User: What surface does this nanobody cover on its target, a DUF416 family protein from Pseudomonas?

Target sequence: MQALERIELYVALKSLDRLAGLQGPRALAVPRFCRDFIDQAWTCLAGGPAPDCEGLEAAIDAVVVDEQDATSAQVISNLYLYAFSDLLLYFEQGEGQSLECVQASIIDLHDYLAAQAFLERAGISDGVVLSPSQEQQIAADPVYARERQLLETDRLHAQQLGNWQVVITMR

Starting nanobody: EVQLVESGGGLVQAGESLRLSCAASGSTSRFPSMGWYRQPPGKQREGVAAIRAGILISYAESVKGRFAISKANAKNTVYLQMNSLRPEDTAVYYCKVRQGFTDYWGQGTQVTVSS

Modelled complex:
């Protein structure tokens, strides 16, 4: 595993752990097979064995719903599973670009949650195109803005690591 | 690199319909947030219709009930069905997709509605 890929994997795993830890109205149910794989991915990053990928593509496909037919909860589940699918692809094929896609999917999920919170707070249900000021309020959502900040913090921490075995204690 | 290819513009008479397409390519990622903007002659670009996270659909008030946005996820393609076109709908129409914190824009397609 190249040094750059370790940094990107660390950042992706931290982001996925933060998603699993969201509380209150943004809490999401993370499937057990996802939690187990992420635990194995942390172990692999620390120098342990590669995660077991067997059967996980089928498990993802069984849960993902067509977005046009999805409830809000199913959209959230799909967005999480898209990020997870790209993490799985990284371990199956060694595609470094898959880790960039993990981040993009996590950001889309945070954007969705921030938008929902804004629309609910503003009492908007009509589906009207939002003004630039309203979009800025979504981008400034406290949870969304904190994720943006933590991505940079995580990248800086990873760049300073000389011993990857310690990442379990930093999890 | 994300690339956007817009098509479906043209010249039509008031009351007629057009369907715009925008295909995103050159990426393995999904684009759950896609939308349409337009720039009328001599005016600033304005939002027309958008899909956020594949489900939150929005429209500009001036097009609500006449335009319909839809998405073919398997093709990363967003469509804009434009019905009951009016001369004030004349503009260059742009698609936009978002990936991460970056917005990507198409080259634009001209729609001209004659009275």
């Amino acid at each position: 595993m190249q040094a750059l890929e370790r940094i990107e994997l660390y950042v992706a795993l931290k982001s996925l752990d933060r998603l699993a830890g969201l509380q209150g109205p943004r809490a999401l149910a993370v499937p057990r097979f996802c939690r187990d794989f992420i635990d194995q991915a942390w172990t692999c990053l620390a120098g342990g064995p590669a995660p077991d990928c067997e059967g996980l593509e089928a498990a993802i496909d069984a849960v993902v719903v067509d977005e046009q037919d999805a409830t809000s909860a199913q959209v959230i589940s799909n967005l999480y599973l898209y990020a997870f699918s790209d993490l799985l692809l990284y371990f199956e094929q060694g595609e470094g670009q898959s880790l960039e896609c993990v981040q993009a999917s996590i950001i889309d999920l945070h954007d969705y949650l921030a938008a929902q919170a804004f629309l609910e707070r503003a009492g908007i249900s009509d589906g009207v195109v939002l003004s630039p000021s309203q979009e800025q309020q979504i981008a400034a959502d406290p949870v969304y803005a904190r994720e943006r900040q933590l991505l940079e913090t995580d990248r800086l921490h990873a760049q300073q690591l000389g011993n990857w075995q310690v990442v379990i204690t930093m999890r | 690199e994300v690339q956007l290819v817009e098509s479906g513009g043209g010249l039509v008479q008031a009351g007629e319909s057009l369907r715009l397409s925008c295909a995103a390519s050159g990426s393995t990622s999904r684009f759950p947030s896609m939308g349409w903007y337009r720039q009328p002659p001599g005016k600033q670009r304005e939002g027309v219709a958008a899909i956020r996270a594949g489900i939150l659909i929005s429209y500009a008030e001036s097009v609500k009930g006449r335009f319909a946005i839809s998405k073919a996820n398997a093709k990363n393609t967003v469509y804009l069905q434009m019905n009951s076109l009016r001369p004030e709908d004349t503009a260059v129409y742009y698609c936009k997709v978002r990936q991460g914190f970056t917005d990507y824009w198409g080259q634009g397609t001209q729609v001209t509605v004659s009275s």

Model: It covers a largely helical face bearing the target's Y82, D108, D111 and Y112, plus a loop around G127 to V129. Numbering runs sequentially along each chain, without an antibody scheme. All structures and outcomes here are computed, not measured in a lab. Each candidate is compared with the template, the best design so far.

User: With I to L at position 57 and Y to F at position 59, both in CDR2, is predicted binding stronger or weaker?

Model: Weaker, so the template stays. Position 57 grazes the target's G127 either way. The binder's Y59 makes backbone hydrogen bonds with the target's G127 and V129, whereas F59 only brushes them. Losing that pairing may be the cost.

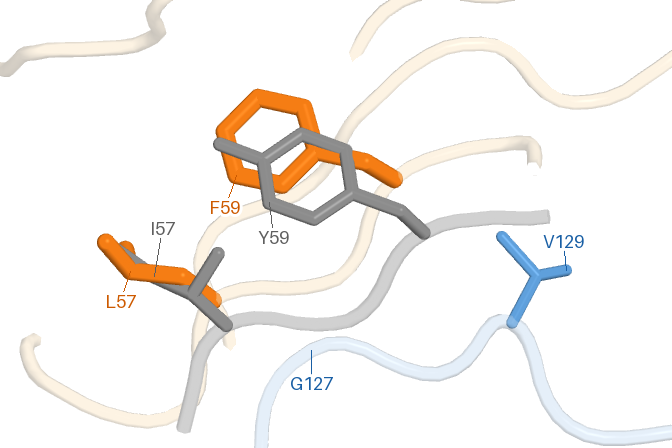
Y to F at position 59 and I to L at position 57 near the target's G127 and V129, with old side chains gray, new ones orange and target residues blue. Dashes in these pictures mark polar contacts in a single prediction; the text goes by what most predictions agree on, which may be fewer bonds.

User: Is a candidate with I to N at position 57 and Y to W at position 59 predicted to bind more strongly?

Model: No, it appears to bind more weakly. N57 skims the target loop, and W59 rests against the target's G127 without the backbone pairing. A new hydrogen bond from the binder's T28 to the target's D86 apparently cannot compensate.

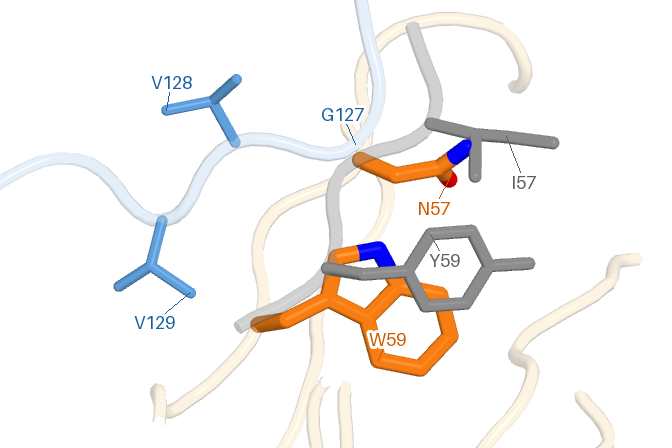
Y to W at position 59 and I to N at position 57, beside the target's G127, V128 and V129.

User: How would you rate L to Y at position 56, I to T at position 57 and S to Y at position 58?

Model: Very harmful to predicted binding. Y56 adds the target's V75 to its Y112 contact, T57 makes no lasting contact, and Y58 covers the same loop residues as serine. The binder shifts, and its R30 leaves the target's Y82. Two added rings may be hard to accommodate.

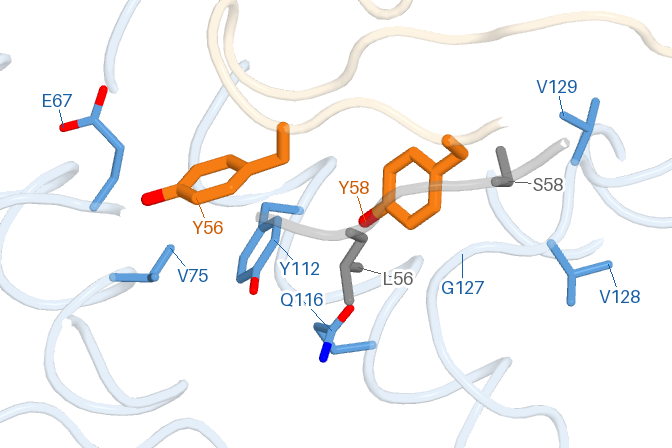
S to Y at position 58 and L to Y at position 56, with the target's V75, Y112 and G127 to V129.

User: Relative to the template, do L to Y at position 56 and R to F at position 98, in CDR3, give a tighter or looser binder?

Model: Far looser in the prediction, which finds no reliable placement, so new contacts cannot be read. In the template, L56 lies against the target's Y112, and R98 forms a salt bridge with its D111. An uncharged phenylalanine cannot supply that bridge.

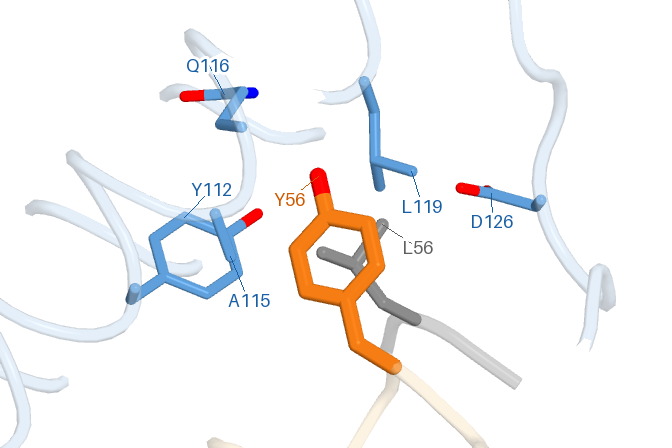
L to Y at position 56, near the target's Y112, A115 and L119.

User: Stronger or weaker with T to S at position 28 and R to Y at position 30, in CDR1, plus F to I at position 101?

Model: Weaker, as modelled. Position 28 stays peripheral, while Y30 keeps contact with the target's Y82 and hydrogen bonds to its E67. However, the binder's F101 sits against the target's I107, Y144, R148 and L151, and I101 merely grazes I107 and R148. That lost packing may outweigh the gain.

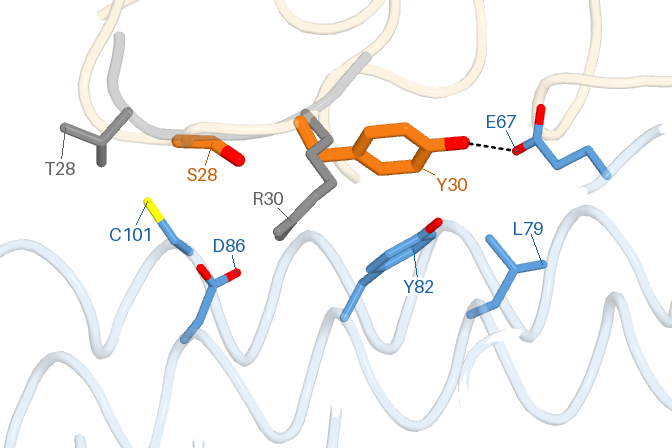
R to Y at position 30 and T to S at position 28, with the target's E67, Y82, D86 and C101.

User: Do Y to A at position 59 and G to Y at position 100 strengthen predicted binding?

Model: No, it appears much weaker. Where glycine hardly meets the target's A104 and I107, Y100 presses on both and hydrogen bonds to the backbone of the target's E100. But A59 loses the pairing with the target loop. Either substitution could be responsible.

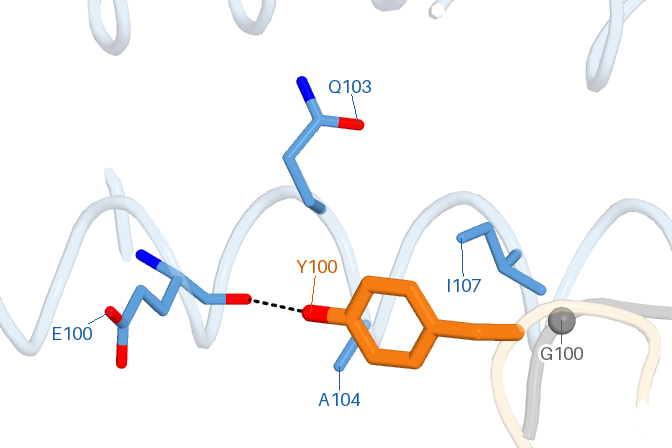
G to Y at position 100, with the old binder laid onto the new pose, beside the target's E100, A104 and I107.

User: Rate L to M at position 56 with R to K at position 98.

Model: Most likely beneficial to predicted binding, and this becomes the template. M56 keeps leucine's contact with the target's Y112, while position 98 moves its salt bridge from the target's D111 to D108. Flexible methionine and a retained positive charge plausibly suit these sites, though their effects cannot be separated.

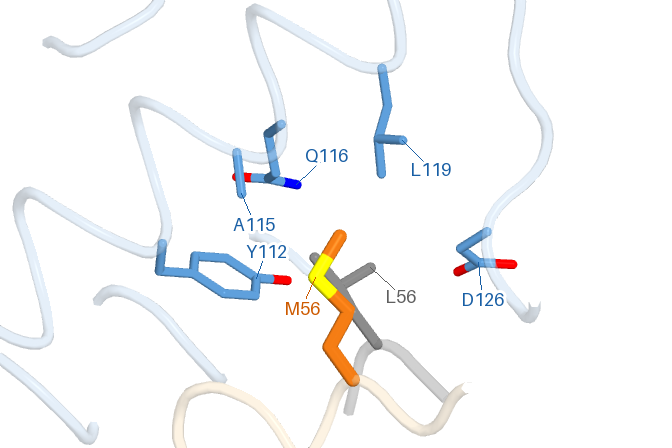
L to M at position 56, with the target's Y112, A115 and L119.

User: Tighter or looser with S to L at position 58 and G to D at position 100?

Model: Much looser, by prediction. L58 contacts the same loop residues as serine, and D100 only skims the target's Q103 and I107. The binder's K98 loses its bridge to the target's D108. Extra negative charge near this acidic helix may be unwelcome.

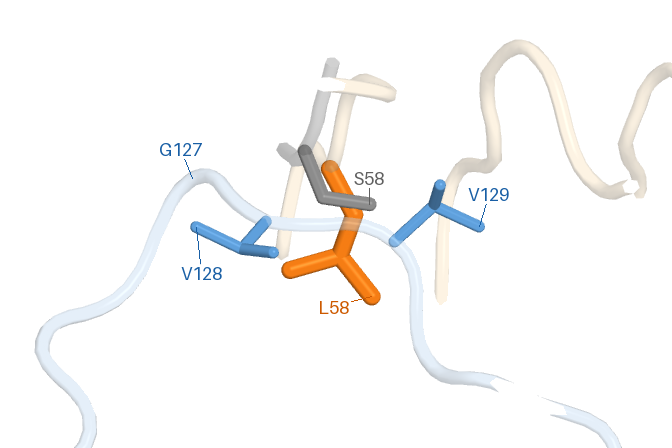
S to L at position 58, against the target's G127, V128 and V129.

User: Which word fits P to G at position 32 with I to V at position 55, stronger or weaker?

Model: Stronger in the model, so both carry forward. V55 retains isoleucine's contacts with the target's E67, V75 and Y112, while G32 touches its D108 less than proline does. The binder's K98 trades its salt bridge for a hydrogen bond to the target's Y144, and its T28 and R30 lose their packing. These contacts do not readily explain the gain.

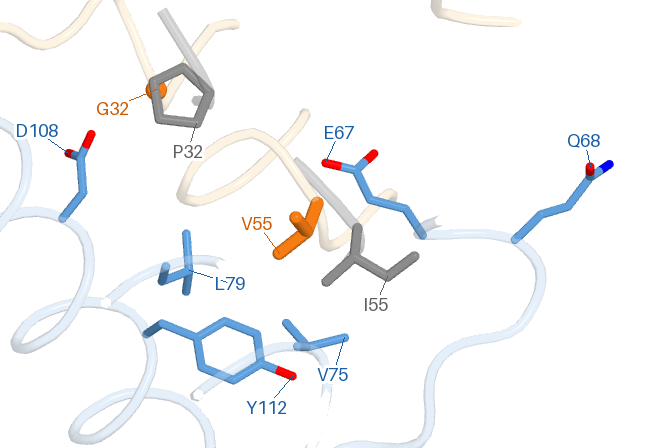
I to V at position 55 and P to G at position 32, with the target's E67, V75, D108 and Y112.

User: Are S to R at position 58, Q to R at position 99 and F to L at position 101 predicted to strengthen binding?

Model: Yes, binding appears stronger, making this the template. R58 keeps serine's loop contacts and adds a salt bridge to the target's D126, packing on L130 and a hydrogen bond to the V128 backbone. R99 reaches the target's A104, which glutamine does not, while L101 keeps I107 and R148 but gives up Y144 and L151. The binder's G32 backbone now bonds to the target's D108, and its R30 returns to Y82. Arginine's reach and charge at 58 are a plausible, unisolated cause.

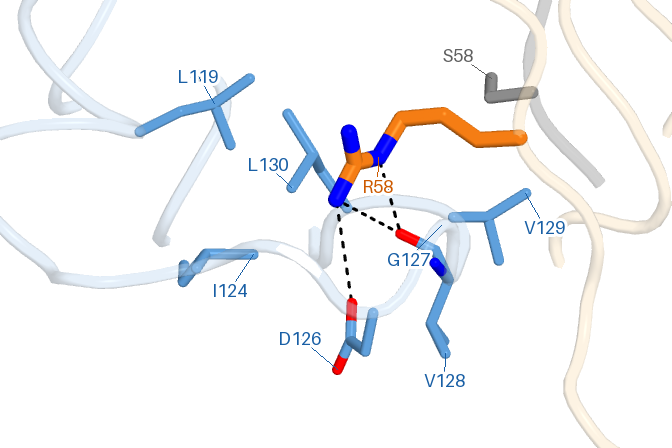
S to R at position 58, with the target's D126 to L130.

User: How do you rate R to L at position 30, G to H at position 32 and G to Q at position 100?

Model: Most likely very harmful to modelled binding. L30 leaves the target's Y82. Both template glycines hydrogen bond through their backbones to the target's D108, whereas H32 only leans on it and Q100 has no stable contact. Larger side chains may prevent that close approach.

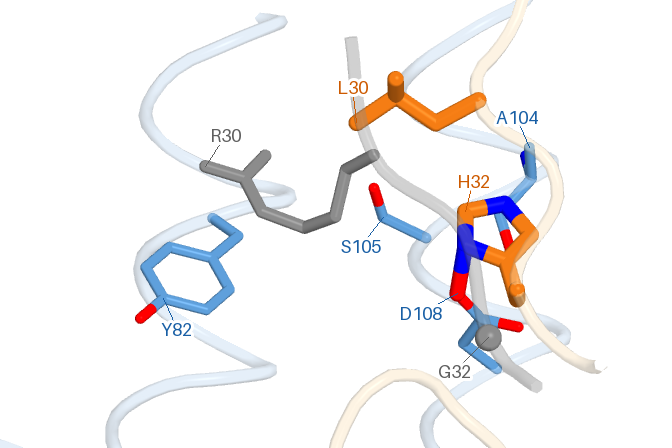
G to H at position 32 and R to L at position 30, with the target's Y82, A104 and D108.

User: Against the template, is A to V at position 53 with R to Y at position 99 tighter or looser?

Model: Neither; predicted affinity is about equal, so the template stays. V53 adds the target's L79 and D108 to alanine's Y112 contact, and Y99 keeps A104. Losses elsewhere, including the binder's G32 hydrogen bond, may offset the added packing.

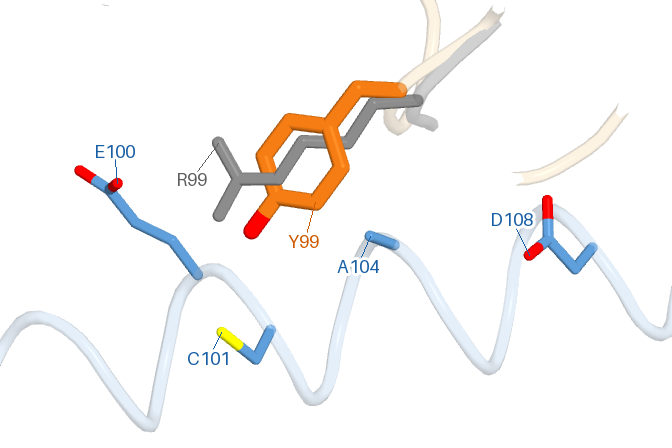
R to Y at position 99, with the target's E100, A104 and D108.

User: Stronger or weaker with S to N at position 27 and S to G at position 33?

Model: Neither; the prediction is about level, and neither substitution is kept. N27 gains a glancing contact with the target's C101, and G33 loses one with its D111. Both serines seem marginal to the interface.

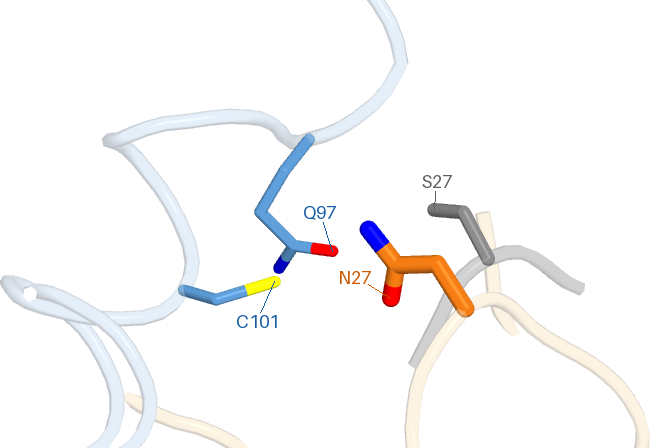
S to N at position 27, near the target's Q97 and C101.

User: Is S to V at position 27 with G to A at position 32 predicted to bind more strongly?

Model: No, it appears comparable, leaving the template unchanged. Position 27 stays clear of the target, and A32 loses the backbone bond to the target's D108. New contacts may compensate: the binder's R30 hydrogen bonds to Y82, and its F31 meets E67 and N78.

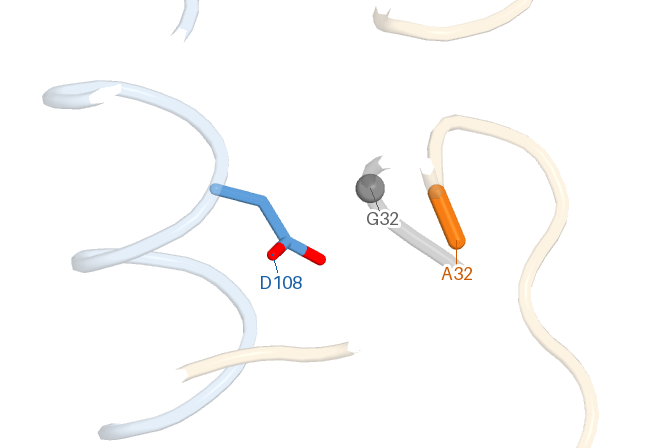
G to A at position 32, beside the target's D108.

User: Rate Y to M at position 59 with L to W at position 101.

Model: Most likely neutral for predicted binding, so neither carries forward. M59 preserves the backbone pairing with the target's G127 and V129, showing that it does not require tyrosine. W101 reaches the target's Y144 and L151 as well as I107 and R148, with no evident net gain.

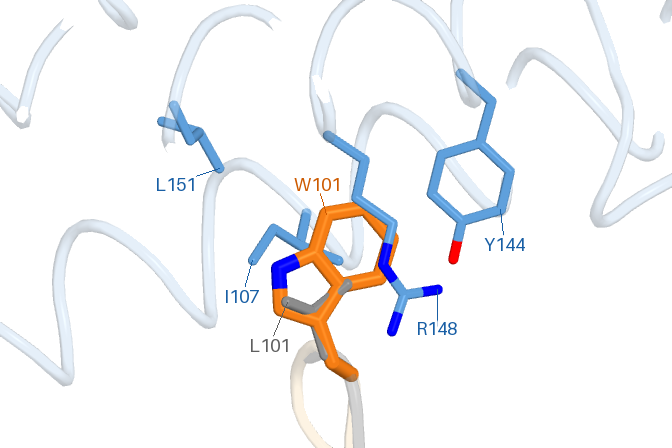
L to W at position 101, with the target's I107, Y144, R148 and L151.

User: Tighter or looser with R to K at position 30, S to D at position 33 and G to Q at position 100?

Model: Far looser, as computed. K30 loses the target's Y82, and Q100 swaps the backbone bond to D108 for packing on I107. Replacing a barely engaged serine, D33 puts negative charge beside the target's D108 and D111, which probably repel it.

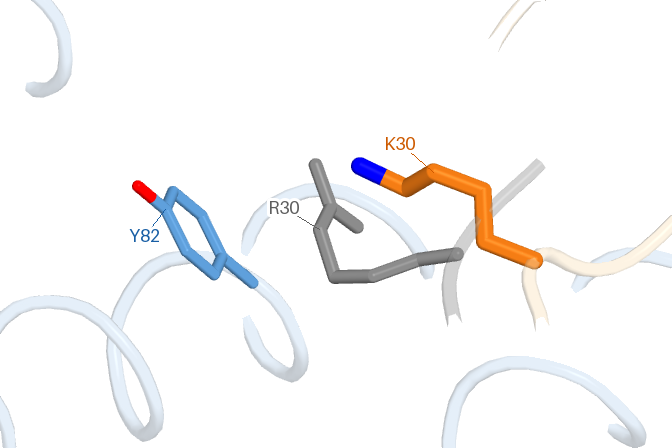
R to K at position 30, near the target's Y82.

User: Which design comes out best overall?

Model: The current template, with G32, V55, M56, R58, K98, R99 and L101. It is predicted to bind far better than the start, with a confidently modelled interface.

Final sequence: EVQLVESGGGLVQAGESLRLSCAASGSTSRFGSMGWYRQPPGKQREGVAAIRAGVMIRYAESVKGRFAISKANAKNTVYLQMNSLRPEDTAVYYCKVKRGLTDYWGQGTQVTVSS

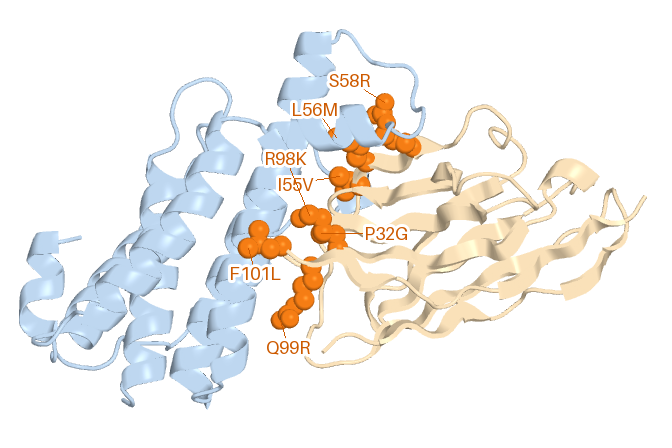
The final complex, with the target pale blue, the binder pale orange and side chains that differ from the start as orange spheres.

User: What does this target want from a binder?

Model: The predictions favor positive side chains facing its acids: the binder's R52 at D111 and E135, R58 at D126, and framework K71 at E67. They favor compact or flexible nonpolar residues at binder positions 53, 55 and 56 around the target's Y112, and tyrosine or methionine at 59, which both preserve the backbone pairing with the loop.

Near the target's D108, they favor glycine at binder position 100 and glycine or alanine at 32. Arginine at 30 meets the target's Y82, lysine at 98 reaches Y144, and leucine or an aromatic at 101 covers I107 and R148.

They disfavor added acids near the target's D108 and D111, tyrosine at binder position 56, leucine or tyrosine at 58, and every replacement tried for the binder's G100. Since substitutions always come in groups, these preferences remain inferences.